Mutating an antibody Fv against a Trichinella pseudospiralis RRM domain

The binder covers a mostly helical surface of an RRM domain-containing protein from Trichinella pseudospiralis. One helix runs through the site, with nearby loops, a strand and a second helical stretch around it. Every structure and binding outcome here comes from computation, with nothing measured in a lab.

The target sequence is: MERQGYDTVVLIDLRSSMNELELSAICSQFGRVMLCEIVDDLPKIGIVSMENSKEASALLQSKKMRSICEFCVPLSQEGGQNI

The starting Fv is: VH: QVQLVQSGAEVKKPGASVKVSCKASGYTSTGYYMSWVRQAPGQGLEWMGVINSKGLKQYAQKLQGRVTMTTDTSTSTAYMELRSLRSDDTAVYYCARIESASKIVWGQGTTVTVSS VL: DIQMTQSPSSLSASVGDRVTITCRASEDTLGVLSWYQQKPGKAPKLLIYAADKLQTGVPSRFSGSGSGTDFTLTISSLQPEDFATYYCQQLLSGYTFGQGTKLEIK

This is the structural model for those sequences.
Amino acid sequence: MERQGYDTVVLIDLRSSMNELELSAICSQFGRVMLCEIVDDLPKIGIVSMENSKEASALLQSKKMRSICEFCVPLSQEGGQNI
Amino acid sequence: QVQLVQSGAEVKKPGASVKVSCKASGYTSTGYYMSWVRQAPGQGLEWMGVINSKGLKQYAQKLQGRVTMTTDTSTSTAYMELRSLRSDDTAVYYCARIESASKIVWGQGTTVTVSS
Amino acid sequence: DIQMTQSPSSLSASVGDRVTITCRASEDTLGVLSWYQQKPGKAPKLLIYAADKLQTGVPSRFSGSGSGTDFTLTISSLQPEDFATYYCQQLLSGYTFGQGTKLEIK
Repeated sequence: MERQGYDTVVLIDLRSSMNELELSAICSQFGRVMLCEIVDDLPKIGIVSMENSKEASALLQSKKMRSICEFCVPLSQEGGQNI
Repeated sequence: QVQLVQSGAEVKKPGASVKVSCKASGYTSTGYYMSWVRQAPGQGLEWMGVINSKGLKQYAQKLQGRVTMTTDTSTSTAYMELRSLRSDDTAVYYCARIESASKIVWGQGTTVTVSS
Repeated sequence: DIQMTQSPSSLSASVGDRVTITCRASEDTLGVLSWYQQKPGKAPKLLIYAADKLQTGVPSRFSGSGSGTDFTLTISSLQPEDFATYYCQQLLSGYTFGQGTKLEIK
């Protein structure tokens, strides 16, 4: 069984109108959202922590997420300083 | 286990304004949205707008220009003010605190009656 | 704002029946829709979030399905406490509700 070892995803270049409630609601389709923040506006960048790595992986692999952001990448444990 | 307690019922005349309060008690987090929803007698739920603690505000298009939502973090209280009241603004007004898609708490409702 | 159209507006059913309620959105909701139950004089109660996720404490006879613009709430075996009004709500643009479906005992 392959493990990815991450719970947190960085969503880069989100739609300009996206807010944190809307992003959290979209991400809830993949599981329980533990943290959802928009940390920059140019480009708009979101940080989303899921309850576990399986949920985060499902989010990363979803075609639906590509309709709302340019890139969706995992956040490494060393780089995930934001709560 | 957040609880929301809203201010009491109001009777207003057309053209006046009303300001409803919604006070949170118990454990509170900083990552939340306060949504306001109204329900006219015998009618469905109507979303009015949403505000967060970071200054985001979004109002329903039909109410733009007549509604103002604010928060006072020192008292854990959110406010919704509706101006230029009309008889069809008669409704029960609810606040709803949204921390996530699955974590939503509702106030008990505030009845506002607008009559000449 | 995305508009929600809910049907039927009312429904009579018996205990034990399978009940289906639908919502249609005017625009793609990106699959994000909630279902609420409301009893007279009470605030709405969340049943389903993200179209098909069951809220904690809600009986498993409730289920949701759908994506994009078309969504369904199903009660597989109606119980006496399920007689209420049901609303859908989209959480993408304007957070609008459907008009409601009143479920009455036959």

Binder residues carry HC or LC for heavy or light chain, and all others belong to the target. Numbering is sequential along each chain. Each design is built on, and compared with, the baseline, meaning the best design so far.

We begin with isoleucine in place of LC Leu30, a CDR-L1 residue whose backbone hydrogen-bonds to Gln29. Looking at this mutation, the predicted verdict is neutral. The same bond persists, as you might expect when it doesn't involve the side chain. The starting Fv remains the baseline.

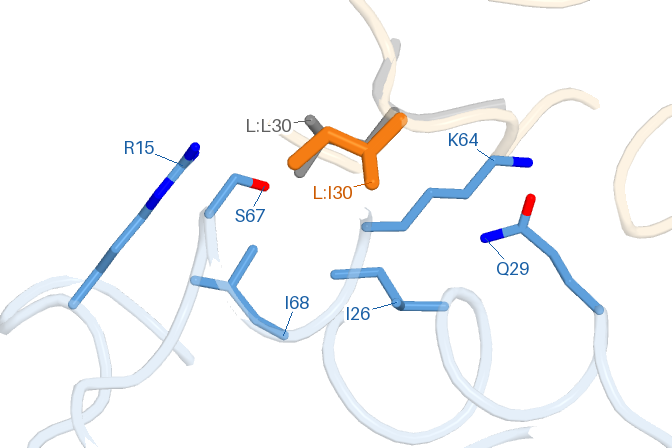
Isoleucine in place of LC Leu30 near Gln29 and Ile26, with the old side chain gray, the new one orange and target residues blue. Throughout, dashed lines are the polar contacts of just the one model drawn; a bond that most other predictions lack is treated as absent in the text.

Next door, aspartate goes in place of LC Gly31, which only grazes Gln29 and Lys64. The short version: likely better binding. The aspartate lies against Lys64 and forms a salt bridge with it, so adding a complementary charge plausibly explains the gain. LC Leu30 also picks up Ile68, while HC Tyr33 loses its contacts with Asn19 and Glu20, and HC Ile98 leaves Leu21. This becomes the baseline.

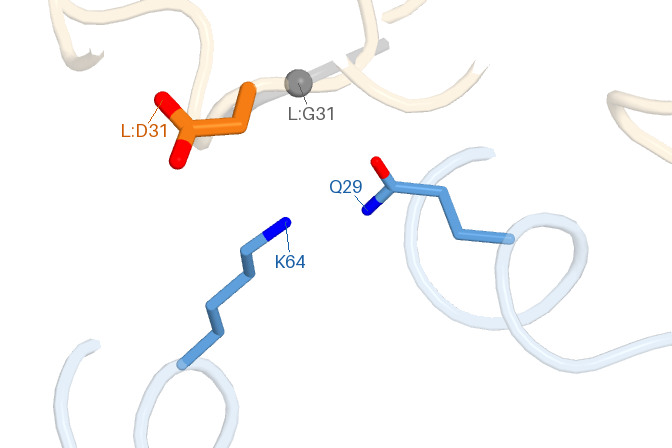
Aspartate in place of LC Gly31, with Gln29 and Lys64.

The next design has tyrosine in place of HC Asn52, which brushes Leu21 from CDR-H2, and aspartate in place of LC Ala50, which rests on Gln29 from CDR-L2. With both present, the binder is predicted to fall far short of the baseline. No reliable bound arrangement emerges. A bulky ring could crowd Leu21, or a carboxylate could be costly to bury, but the two can't be separated.

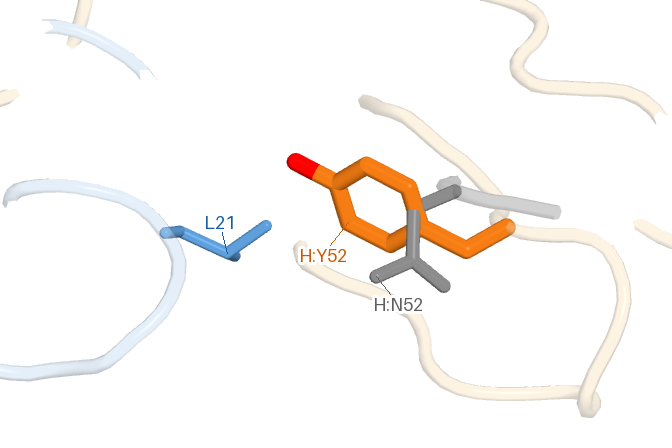
Tyrosine in place of HC Asn52 beside Leu21, overlaid on the earlier pose.

In CDR-H1, take serine in place of HC Gly31, whose backbone hydrogen-bonds to Arg32, and isoleucine in place of HC Met34, which has no consistent target contact. Against the target, this form is expected to perform on a par with the baseline. Neither new residue holds a contact, and LC Leu30 leaves Ile68. HC Tyr33 and HC Ile98 regain their earlier contacts, which may compensate. Neither mutation is kept.

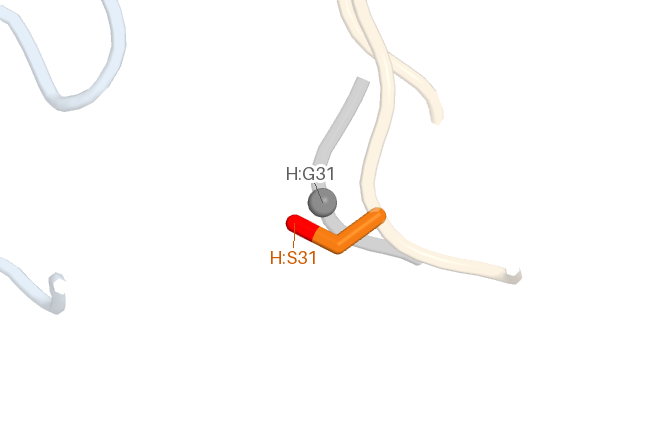
Serine in place of HC Gly31, with the old binder overlaid on the new pose and no target residue near enough to draw.

Now consider alanine in place of HC Val50, at the fringe of Leu21, with arginine in place of HC Glu99, a CDR-H3 residue that lies against Arg32 and salt-bridges to it. The double change hurts predicted binding badly, and the complex can't be modelled with confidence. Turning an attractive charge pair into two facing arginines is the obvious suspect, though the smaller side chain at HC 50 may contribute.

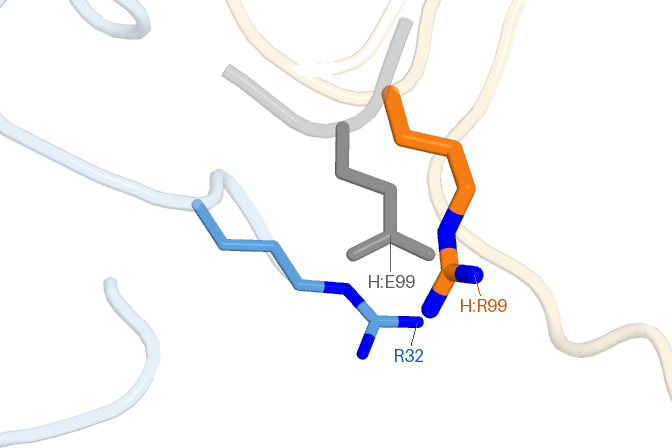
Arginine in place of HC Glu99, with Arg32.

In CDR-L3, aspartate goes in place of LC Ser93, which has only slight contact with Glu22. This variant shows no real change in computed affinity. Two negative charges now sit close together, but perhaps water screens them enough to limit the cost. The baseline stands.

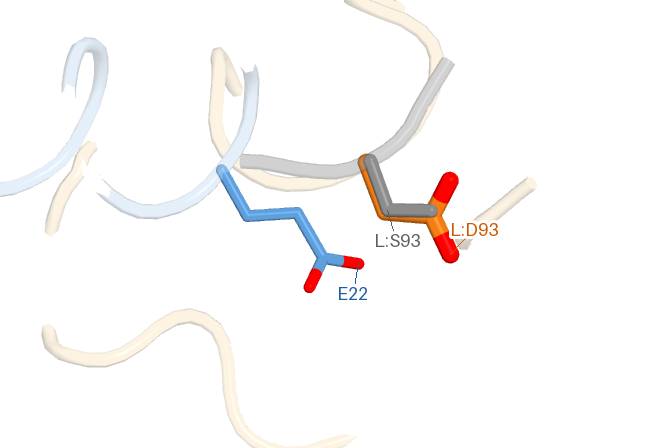
Aspartate in place of LC Ser93, with Glu22.

Then comes arginine in place of HC Gln58, a CDR-H2 residue just within reach of Leu21. For this mutation, the modelled binding verdict is neutral. The arginine forms a salt bridge with Glu22, while LC Leu30 loses Ile68. An exposed ion pair often barely repays the water it displaces, which may apply here. It isn't carried forward.

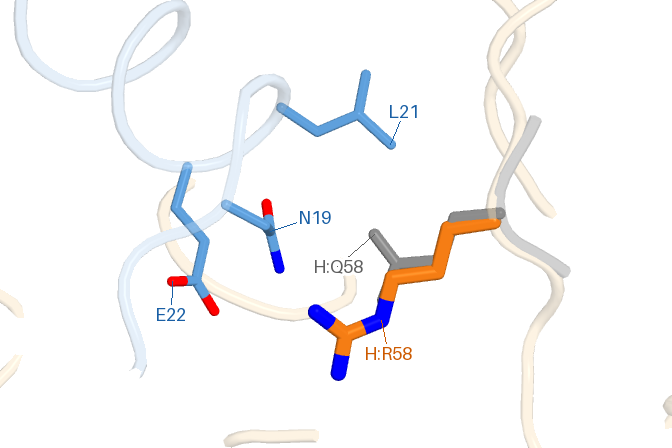
Arginine in place of HC Gln58, with Asn19, Leu21 and Glu22.

Two LC mutations follow: methionine in place of LC Leu30, which now sits against Ile26 and Ile68, and leucine in place of LC Ala50, on Gln29. In short, expect much worse binding. There is no trustworthy pose to inspect. Methionine is a fairly mild substitute for leucine, and this is another large drop involving LC Ala50, so I suspect a lack of room there.

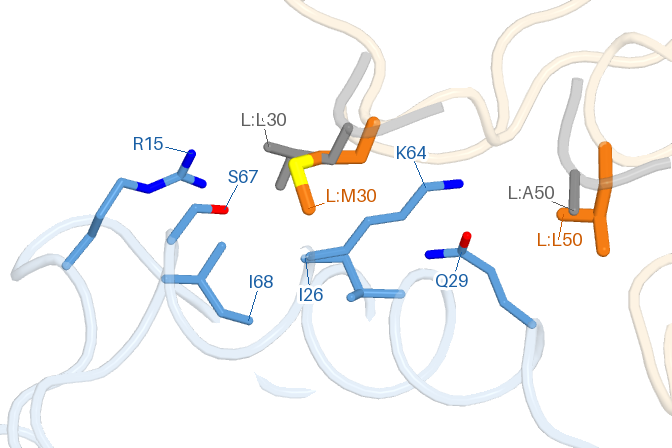
Methionine in place of LC Leu30 and leucine in place of LC Ala50, with target residues including Ile26, Gln29 and Ile68.

Back in CDR-H2, serine goes in place of HC Asn52, with its glancing contact on Leu21. With serine there, the binder is predicted to match the baseline, which stays. The contact remains just as faint, suggesting that the asparagine amide does nothing essential.

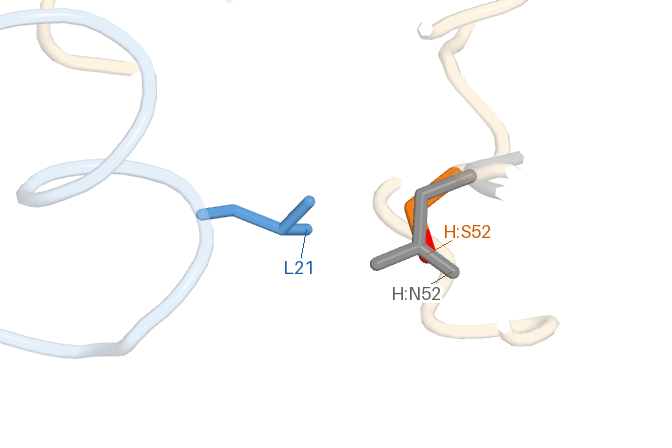
Serine in place of HC Asn52, with Leu21.

Another design puts lysine in place of HC Thr30, a CDR-H1 residue with no stable hold on the target. The lysine form performs about level with the baseline in the prediction and isn't kept. It finds no partner either, which probably explains the result. Elsewhere HC Ile98 gains Leu21, while LC Leu30 leaves Ile68 and LC Asp31 packs less closely against Lys64.

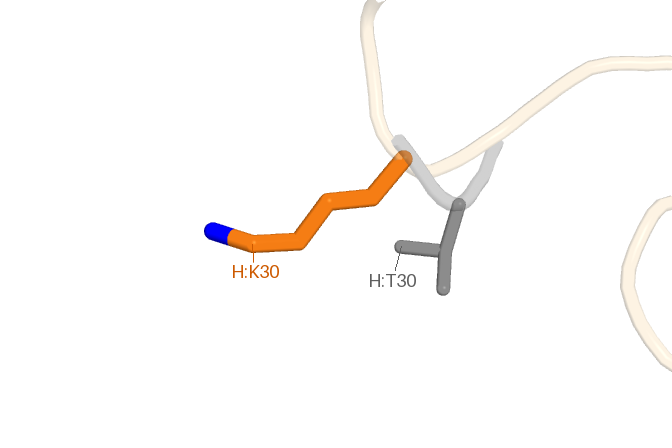
Lysine in place of HC Thr30, with the old binder overlaid on the new pose and no target residue within drawing range.

Next is isoleucine in place of HC Ser29, which hydrogen-bonds to Arg32, plus phenylalanine in place of LC Lys53, which by now only skims Gln29. The change is neutral for predicted binding. The isoleucine packs against Arg32, the phenylalanine makes no lasting contact, and the LC Ala50 backbone gains a hydrogen bond to Lys64. These exchanges may simply balance out, and the baseline holds.

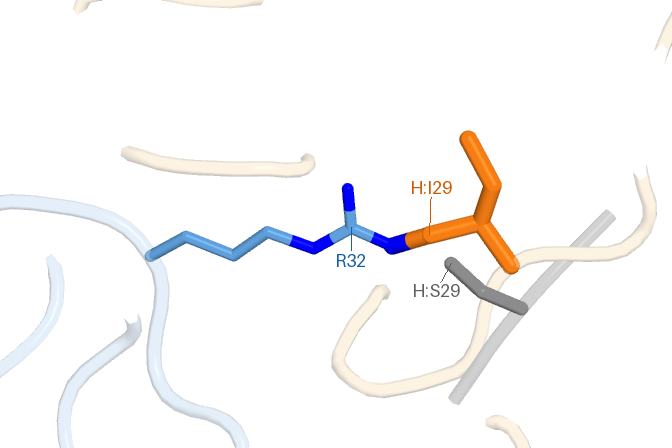
Isoleucine in place of HC Ser29, with Arg32.

Now take glutamate in place of HC Tyr33 and histidine in place of HC Ala101. The tyrosine lies on Leu21 and hydrogen-bonds to the Ala25 backbone. The alanine, in CDR-H3, touches Gln29 and shares a backbone-to-backbone hydrogen bond with Ser28. This variant shows a large gain in predicted affinity and becomes the baseline.

The histidine keeps that backbone bond and spreads across Ala25, Ser28 and Gln29, whereas the glutamate hardly reaches Leu21 and Ser24. LC Ser93 settles against Glu22, and LC Asp31 loses its salt bridge while still touching Lys64. Fuller coverage of the helix by the histidine ring is an appealing explanation, but removing the tyrosine might also let the Fv seat better. Credit belongs to the pair.

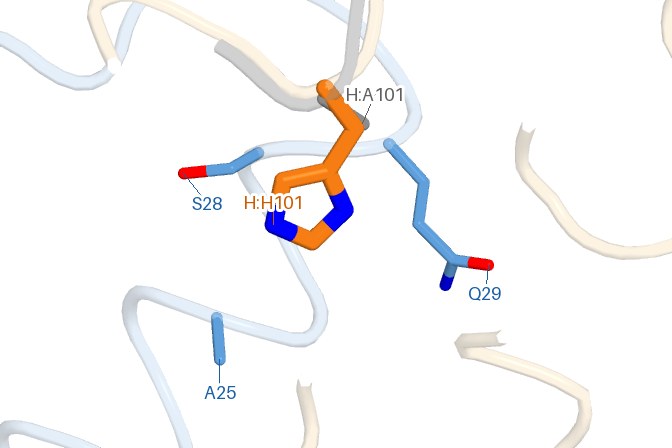
Histidine in place of HC Ala101, with Ala25, Ser28 and Gln29.

On that background, glutamate goes in place of HC Arg97, whose positive charge sits near Arg32, and tyrosine in place of LC Ala50, still on Gln29. The predicted verdict on this pair is strongly unfavorable. The glutamate makes no steady contact. The tyrosine lies on Ser28 and Gln29 and hydrogen-bonds to the Ala25 backbone, and LC Asp31 regains its salt bridge. However, HC His101 loses Gln29, HC Glu99 stops packing against Arg32, and HC Lys54 loses a hydrogen bond to the Cys36 backbone. The tyrosine may compete with the histidine for space, or HC Arg97 may be needed to shape CDR-H3.

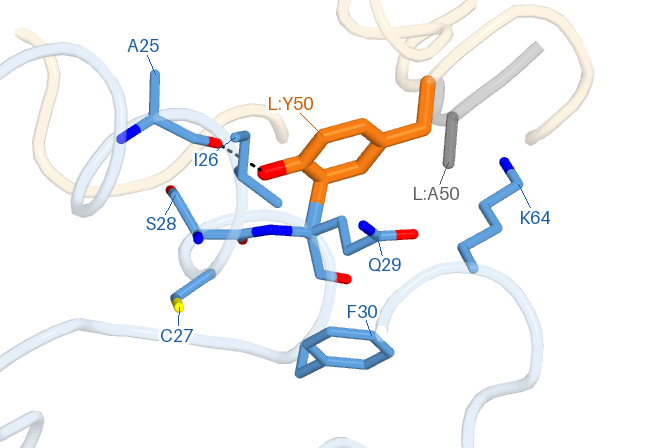
Tyrosine in place of LC Ala50, with target residues including Ala25, Ser28 and Gln29.

Consider tryptophan in place of HC Gly31, the residue whose backbone bonds to Arg32. Put briefly, binding is likely much worse. The ring finds Ser24, Val33 and Met34, but the Arg32 bonds from this position and HC Ser29 disappear, as does the HC Lys54 bond to Cys36. HC Lys103 replaces HC Arg97 as the positive charge near Arg32. Since the serine-containing design also lost the backbone bond without a penalty, bulk shifting the surrounding contacts is the likelier cause.

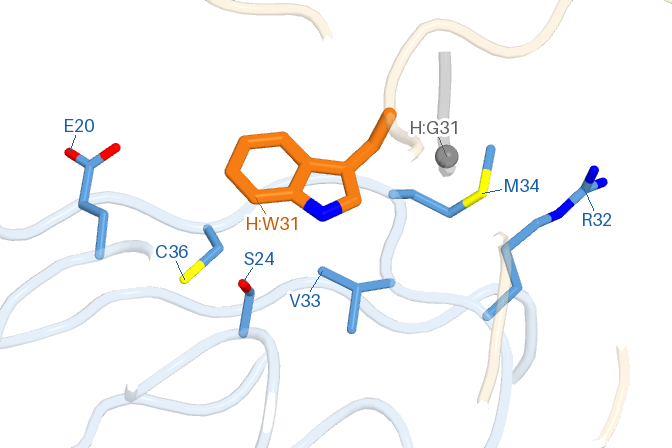
Tryptophan in place of HC Gly31, with target residues including Ser24, Arg32, Val33 and Met34.

In CDR-L1, glutamate goes in place of LC Leu30, which in this baseline leans on Arg15 and Ile26. With the glutamate present, the binder is expected to equal the baseline, so leucine stays. The new residue salt-bridges to Arg15 and Lys64, keeps Ile26 and hydrogen-bonds to Lys64 through its backbone. Meanwhile HC Asn52 loses Leu21 and HC Lys54 loses Cys36, so gains on one chain may be offset on the other.

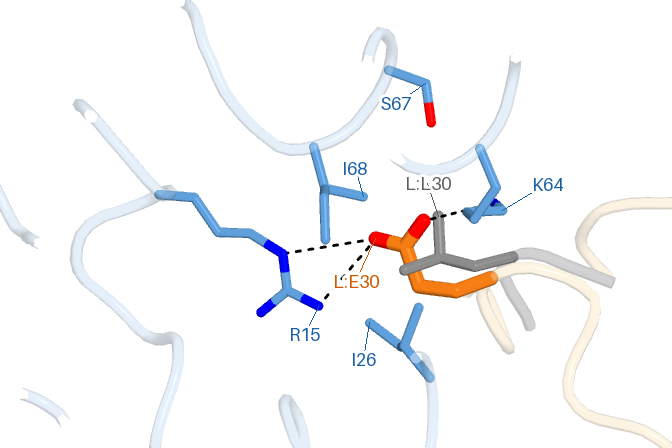
Glutamate in place of LC Leu30, with target residues including Arg15, Ile26 and Lys64.

Another pair is isoleucine in place of HC Leu56, which covers Glu20 and Leu21, and asparagine in place of LC Ser93, against Glu22. This form is modelled to bind about as well as the baseline and isn't adopted. The isoleucine keeps only Leu21, the asparagine scarcely meets Glu22, and HC Asn52 slips off Leu21. Apparently the lost contacts contribute little.

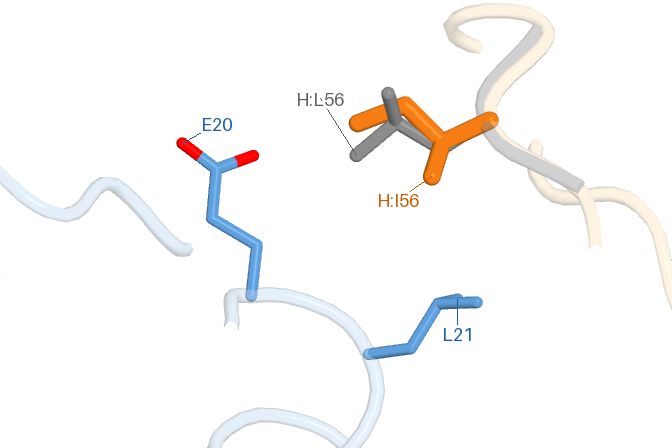
Isoleucine in place of HC Leu56, with Glu20 and Leu21.

Then there is aspartate in place of HC Ser29, the hydrogen-bond partner of Arg32. The change leaves predicted binding about where it was, and serine stays. A salt bridge replaces the hydrogen bond, perhaps adding little because HC Glu99 already pairs with that arginine.

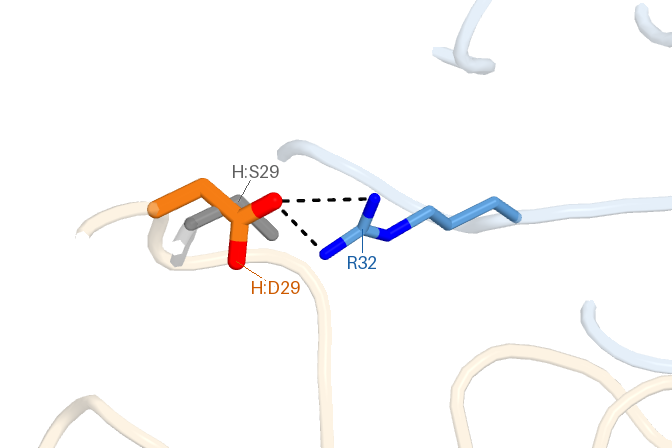
Aspartate in place of HC Ser29, with Arg32.

The best design overall carries aspartate in place of LC Gly31, glutamate in place of HC Tyr33 and histidine in place of HC Ala101. It is predicted to bind far better than the starting Fv, with a confidently modelled interface.

Its sequence is: VH: QVQLVQSGAEVKKPGASVKVSCKASGYTSTGYEMSWVRQAPGQGLEWMGVINSKGLKQYAQKLQGRVTMTTDTSTSTAYMELRSLRSDDTAVYYCARIESHSKIVWGQGTTVTVSS VL: DIQMTQSPSSLSASVGDRVTITCRASEDTLDVLSWYQQKPGKAPKLLIYAADKLQTGVPSRFSGSGSGTDFTLTISSLQPEDFATYYCQQLLSGYTFGQGTKLEIK

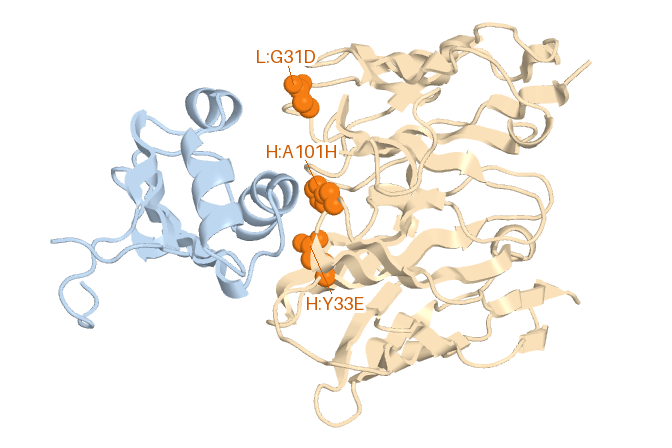
The whole final complex, with the target pale blue, the binder pale orange and the side chains that differ from the start as orange spheres.

For this target, the predictions favor close coverage of the main helix. HC His101 spans Ala25, Ser28 and Gln29, in a design that also has glutamate at HC 33. Aliphatic side chains handle the hydrophobic spots, with HC Leu56 on Leu21 and LC Leu30, LC Val32 and LC Leu92 on Ile26. They also favor an acid at LC 31 beside Lys64, the one predicted gain traceable to a single mutation, and keeping the charge pairs of HC Glu99 with Arg32 and HC Lys54 with Glu20.

The predictions argue for a small residue at HC 31 and probably at LC 50, where every larger replacement came with a steep drop, though always alongside another mutation. With that same caveat, avoid charge reversals at HC 97 and HC 99 and tyrosine at HC 52. HC 29, LC 30 and LC 93 accept varied chemistry, and extra salt bridges from HC 29, HC 58 or LC 30 bring no predicted benefit.